Side-chain changes in a minibinder against ribonuclease VapC

This site on the bacterial ribonuclease VapC poses a problem of mixed chemistry: its helices expose aliphatic and aromatic side chains among polar and charged ones. A binder has to cover the greasy surface without stranding polar groups away from water. The candidate here is a helical minibinder of 85 residues.

Target sequence: MNDLPDINVWLALVDKRHVHHAAAAHYWFDTSVRSRAFCRITANGFLRLSSNANVLPNPLSPHEAWITYRQFLLLPIIRWLPEPPTLDDSYCALTCAPGFFHRLWTDAYLAAFAISGQCRLVSFDGDFNRFAGLDFLHLSGPPP

Starting binder sequence: GYSEEDRKEIKEIAKEVIKFFEEQLGDDFNLDPNETSNTQQDGFLQILQEHVYESLPEELKAKFNEKGRKQIEEVAEEAIEEFLQ

Predicted structure:
């Protein structure tokens, strides 16, 4: 069974000065039974946001972001997951539910990916609790 | 936590893992602090620690705890420093 870390977990892990770094590192070492996976959306998000000075105060260059991503993929516990073939069933259900807003499209996609792919979603964003049927690990690392 | 002899074994594993990354990444592998950002250095240290842990024999994995995690980090940092010398 795979964990699917949200982009914010990958970002917190790679930057020692990130406010959530300690919690991300603790999760990384303390979860011995699960693989951790990238999908296309989280890999693209990692590359884009790790190189953005408005997101990371000490950003990677684009080349450094690619190197770090490739380094992750050399770990035996890191997996690449293709989009599950049944994703749209879950995606439609989540996005057609009452209370959905347009800003939730990316979160709903990741939730649908996790549901249809039988992954546990891992994120610092507690708003993922809103998605019915999601196996969700909320990392708590509150800012001061 | 890890004994002095355990730490020596862990450092040898860390050196082997660094060599593995060098072999796999070729010209893209660069640990020089003058040519890499702090974030790239921090990211590699996290990745190295995880690979070292996964490569430990079962006896050393069984001793893993929060103190051991910090010791693996220290040993991984030492291995990087020695690689750069």
């Amino acid at each position: 069974m795979n964990d699917l870390p949200d982009i914010n977990v990958w970002l917190a892990l790679v930057d020692k000065r990130h406010v959530h770094h300690a919690a991300a590192a603790h999760y990384w070492f303390d979860t011995s039974v699960r693989s951790r996976a990238f999908c296309r959306i989280t890999a693209n998000g990692f590359l884009r946001l790790s190189s953005n000075a408005n997101v990371l105060p000490n950003p990677l260059s684009p080349h450094e972001a690619w190197i770090t991503y490739r380094q992750f993929l050399l770990l035996p516990i890191i997996r690449w997951l293709p989009e599950p073939p049944t994703l749209d069933d879950s995606y439609c259900a989540l996005t057609c539910a009452p209370g959905f807003f347009h800003r939730l499209w990316t979160d709903a996609y990741l939730a649908a990916f996790a549901i249809s792919g039988q992954c546990r979603l891992v994120s610092f964003d507690g708003d993922f609790n809103r998605f019915a049927g999601l196996d969700f690990l909320h990392l708590s690392g509150p800012p001061p | 936590g890890y004994s002095e002899e355990d730490r020596k074994e862990i450092k040898e594993i860390a050196k082997e893992v660094i060599k593995f990354f060098e072999e796999q990444l070729g010209d893209d592998f660069n640990l020089d602090p003058n040519e890499t950002s702090n974030t790239q250095q921090d990211g590699f240290l996290q990745i190295l620690q995880e690979h070292v842990y996964e490569s430990l024999p079962e006896e050393l994995k069984a001793k893993f705890n929060e103190k051991g995690r910090k010791q693996i980090e220290e040993v991984a940092e030492e291995a990087i420093e020695e690689f750069l010398q």

Every structure and effect described here comes from computation, and none is measured. Each mutant is compared with the baseline, the best design up to that point.

1. Q: Binder Asn38, in helix 2, has no steady contact with the target. What does N38K do?
A: Predicted affinity increases, and N38K joins the baseline. The lysine finds no partner either, but binder Asp42 is no longer close to the like charge of target Asp15, while binder Gly43 loses a backbone hydrogen bond to target Val14. Reduced repulsion may explain the gain.

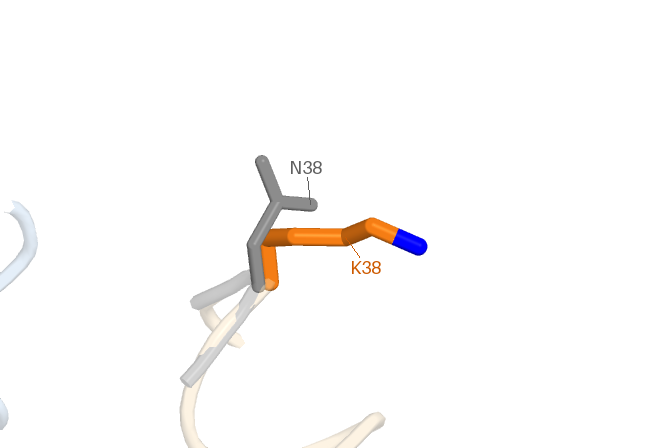
N38K, with the old side chain gray and the new one orange; target residues, blue in close-ups, are too distant to appear here. In every panel, a dashed line is a polar contact in that particular model; the description keeps to bonds found in a majority of the models.

2. Q: Binder Phe64 sits in a loop and rests against target Phe29. How does F64V fare?
A: Predicted affinity is essentially unchanged, and Phe64 stays. Valine loses the contact, while binder Glu50 gains one with target Ile77. The aromatic pairing may matter little, or the changes may offset each other.

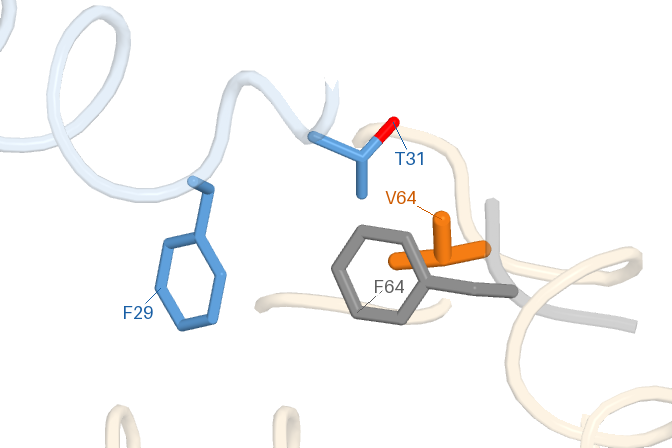
F64V with target Phe29 and Thr31.

3. Q: Ile47, in binder helix 2, nestles among target Gln71, Phe72 and Leu75. What follows from I47F?
A: The predicted effect is strongly negative. The mutant cannot be placed reliably on the target, so its contacts are unknown. A rigid ring may be too bulky for the space isoleucine fills.

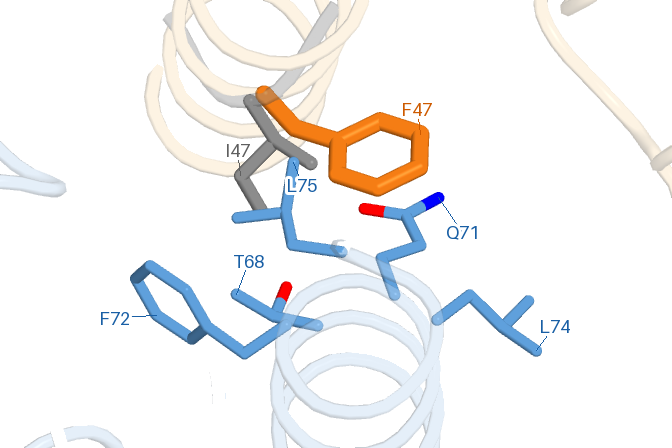
I47F overlaid on the baseline pose, with target Thr68, Gln71, Phe72, Leu74 and Leu75.

4. Q: Asp28, in a binder loop, forms a salt bridge with target Arg70, hydrogen-bonds to His63 and touches Ile67. What happens with D28Y?
A: Predicted affinity decreases sharply, and no dependable binding arrangement emerges. Tyrosine lacks the negative charge that complements Arg70, which is a likely cause.

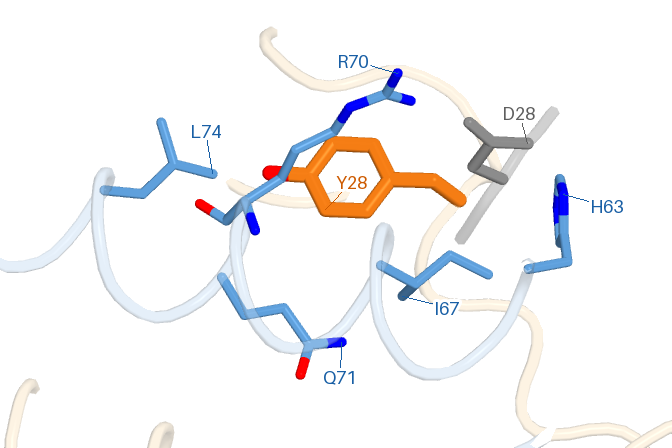
D28Y overlaid on the baseline pose, with target His63, Ile67, Arg70, Gln71 and Leu74.

5. Q: Glu50, in binder helix 2, lies against target Trp28 and Leu75. How does E50T compare?
A: This mutant is expected to be a stronger binder and becomes the baseline. Threonine keeps those contacts, hydrogen-bonds to Trp28 and reaches target Ile77. A short, neutral side chain probably suits this hydrophobic patch better than a carboxylate does.

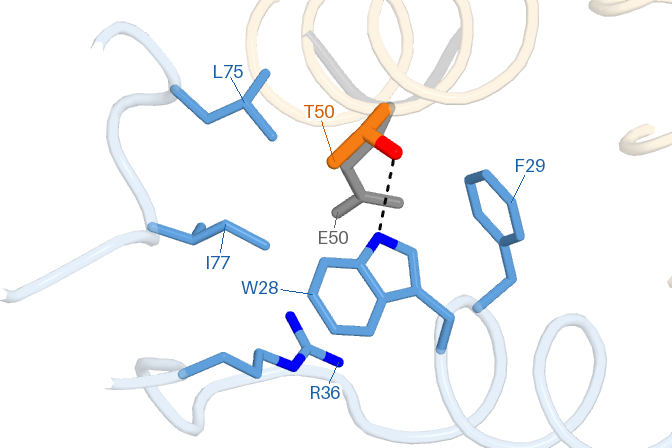
E50T with target Trp28, Phe29, Arg36, Leu75 and Ile77.

6. Q: Phe44, in binder helix 2, leans on target Gln71. What does F44S bring?
A: A large decrease in predicted affinity. Serine hydrogen-bonds to Gln71, but that apparently cannot replace the lost packing.

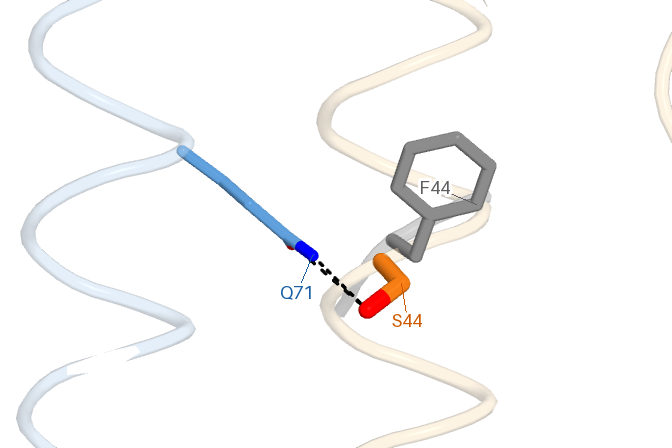
F44S with target Gln71.

7. Q: Phe20, in binder helix 1, contacts target Leu74. What is the effect of F20A?
A: The mutant is expected to be a much weaker binder. Alanine makes no lasting target contact, probably because its methyl group cannot span the distance to Leu74.

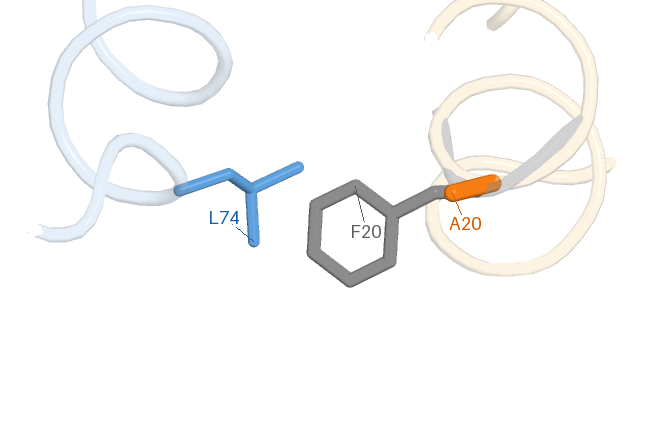
F20A with target Leu74.

8. Q: Asp42, in binder helix 2, touches target Lys16 and forms a salt bridge with Arg17. What does D42L do?
A: The predicted effect is negative. Leucine lies against Arg17, but the salt bridge and the Lys16 contact are gone. This basic target loop seems to prefer an acidic partner.

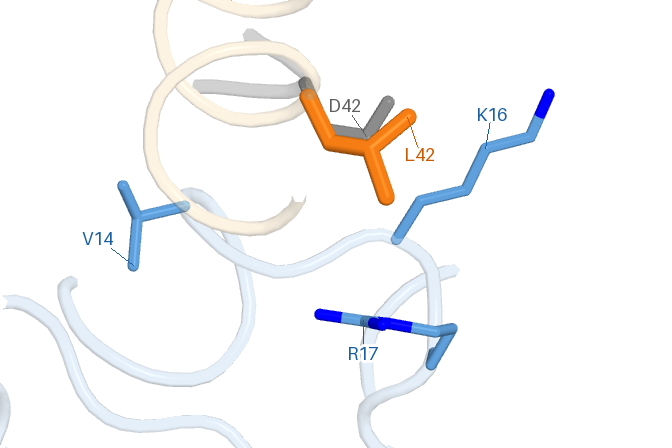
D42L with target Val14, Lys16 and Arg17.

9. Q: What if binder Phe20, the helix 1 neighbor of target Leu74, takes the mutation F20L?
A: Predicted affinity decreases. Leucine holds no steady target contact, suggesting that hydrophobic character alone is insufficient without the ring's reach or shape.

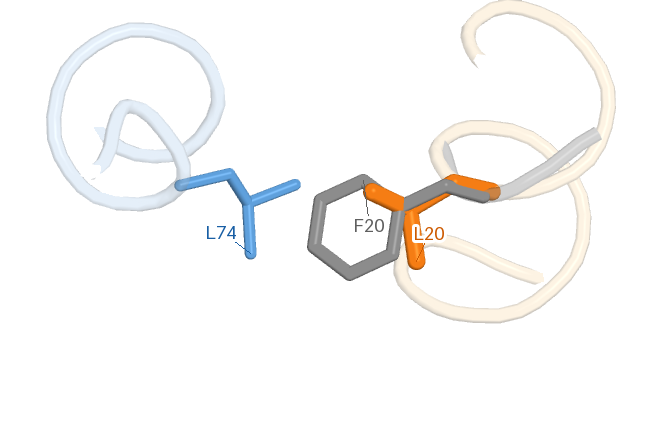
F20L with target Leu74.

10. Q: Phe21, also in binder helix 1, meets target Gln71 and Leu74. How does F21L fare?
A: A weaker binder is expected. Leucine only grazes Leu74, and the binder's Phe20 and Phe44 lose their respective contacts with Leu74 and Gln71. The Phe21 ring may therefore help position its neighbors as well as cover the target.

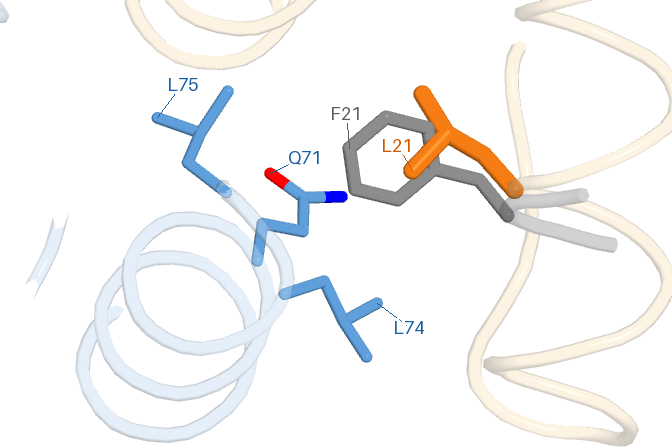
F21L with target Gln71, Leu74 and Leu75.

11. Q: In the current baseline, binder loop residue Asp28 touches target Ile67 and pairs with Arg70. What comes of D28L?
A: The predicted effect is large and negative, and the modelled complex is too uncertain to describe. Leucine is much closer to aspartate in size than tyrosine is, so lost charge is a likelier shared explanation than bulk.

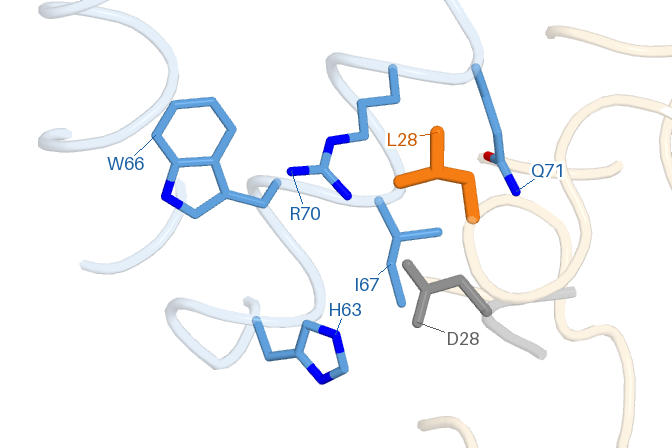
D28L overlaid on the baseline pose, with target His63, Trp66, Ile67, Arg70 and Gln71.

12. Q: Binder Phe44 covers target Gln71 from helix 2. What happens with F44D?
A: Predicted affinity decreases steeply, and the binder has no trustworthy placement. Aspartate presumably gives up the packing and adds a charge that is costly to shield from water.

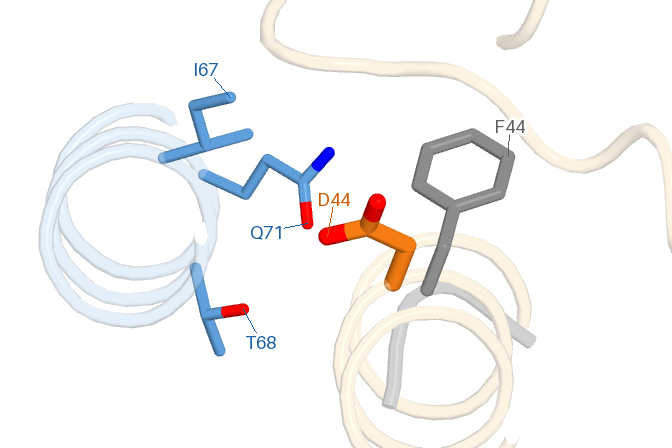
F44D overlaid on the baseline pose, with target Ile67, Thr68 and Gln71.

13. Q: Gln46, in binder helix 2, touches target Leu13. What does Q46Y do?
A: This mutant is expected to be a far weaker binder. Tyrosine keeps Leu13 and adds target Ala25, Trp28 and Phe29, so the contacts alone do not explain the result. Its ring may crowd the site, or its hydroxyl may be buried without a partner.

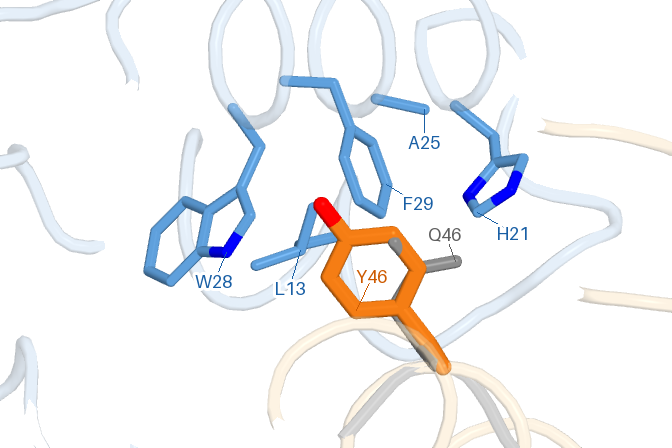
Q46Y with target Leu13, His21, Ala25, Trp28 and Phe29.

14. Q: Starting again from binder Gln46 and its contact with target Leu13, what does Q46L do?
A: Predicted affinity increases greatly, and Q46L enters the baseline. Leucine fits against target Leu13, Trp28, Phe29 and Phe72. It probably fills this hydrophobic pocket without glutamine's polar amide or tyrosine's bulk.

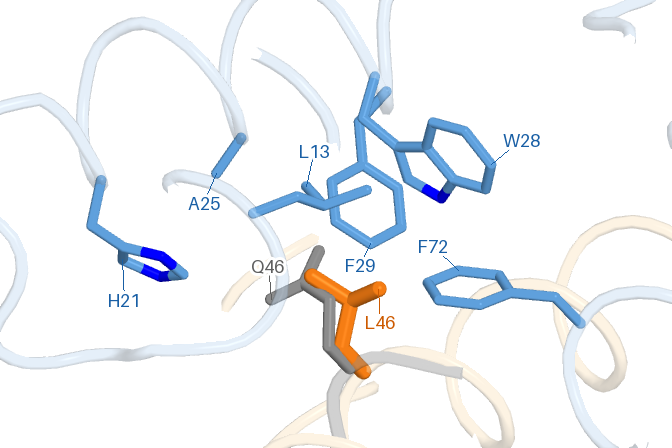
Q46L with target Leu13, His21, Ala25, Trp28, Phe29 and Phe72.

15. Q: Gln40, in binder helix 2, lies alongside target Glu64. How does Q40E compare?
A: The predicted effect is about neutral, and Gln40 stays. Glutamate retains the contact while bringing a like charge near Glu64. Water may screen the repulsion.

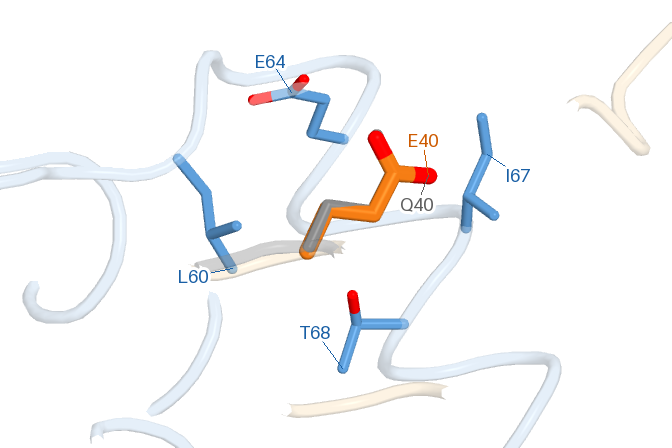
Q40E with target Leu60, Glu64, Ile67 and Thr68.

16. Q: Gly1, at the binder's N-terminus, has no steady target partner. What follows from G1M?
A: Predicted affinity stays about level, and the mutation is not kept. Methionine does not engage the target either, which likely explains the indifference.

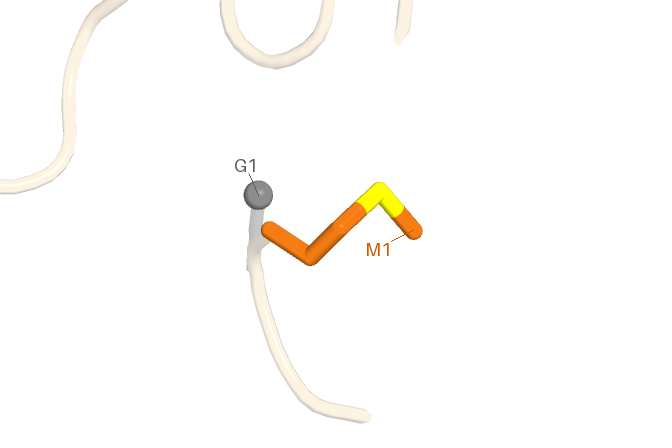
G1M, with no target residue near enough to draw.

17. Q: Binder Phe44 still rests on target Gln71. What is the effect of F44T?
A: The mutant is expected to bind about as well as the baseline, which keeps Phe44. Threonine both hydrogen-bonds to Gln71 and fits against it, while binder Leu25 loses contact with Gln71 and binder Glu54 with target Pro76. Threonine's methyl group may supply packing that serine lacks. However, the serine and aspartate mutants lack Leu46, which could also be cushioning this change.

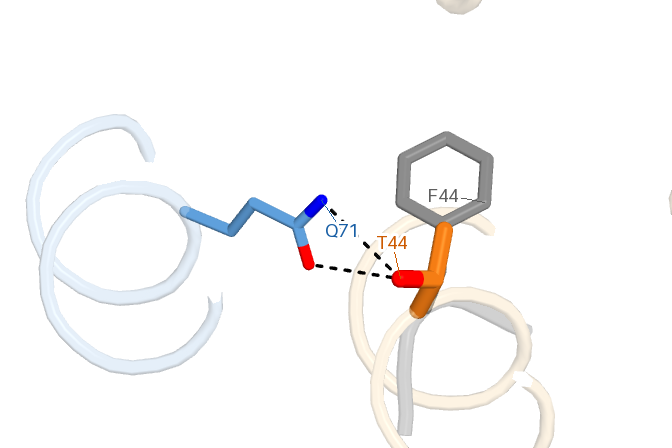
F44T with target Gln71.

The best design in the series carries N38K, E50T and Q46L, and is expected to be a much stronger binder than the start.

Final binder sequence: GYSEEDRKEIKEIAKEVIKFFEEQLGDDFNLDPNETSKTQQDGFLLILQTHVYESLPEELKAKFNEKGRKQIEEVAEEAIEEFLQ

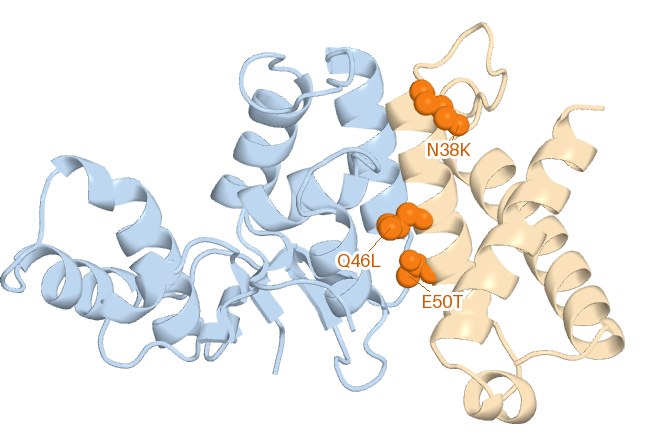
The final complex, with the target pale blue, the binder pale orange and the side chains changed by N38K, E50T and Q46L as orange spheres.

What this target wants from a binder

The predictions favor compact, uncharged side chains where binder helix 2 meets the target's hydrophobic patch: leucine at 46 against Leu13, Trp28, Phe29 and Phe72, isoleucine at 47 against Phe72 and Leu75, and threonine at 50 to hydrogen-bond with Trp28. Binder position 44 appears to need packing against target Gln71, from phenylalanine or, at least alongside Leu46, threonine. In binder helix 1, phenylalanines at 20 and 21 are preferred for covering target Leu74.

Around this core, the predictions favor aspartates at binder positions 28 and 42, facing target Arg70 and Arg17, and lysine at 38, whose benefit seems indirect. They argue against hydrophobic replacements for those aspartates, smaller side chains at 20 or 21, serine or aspartate at 44, and the bulk of tyrosine at 46 or phenylalanine at 47.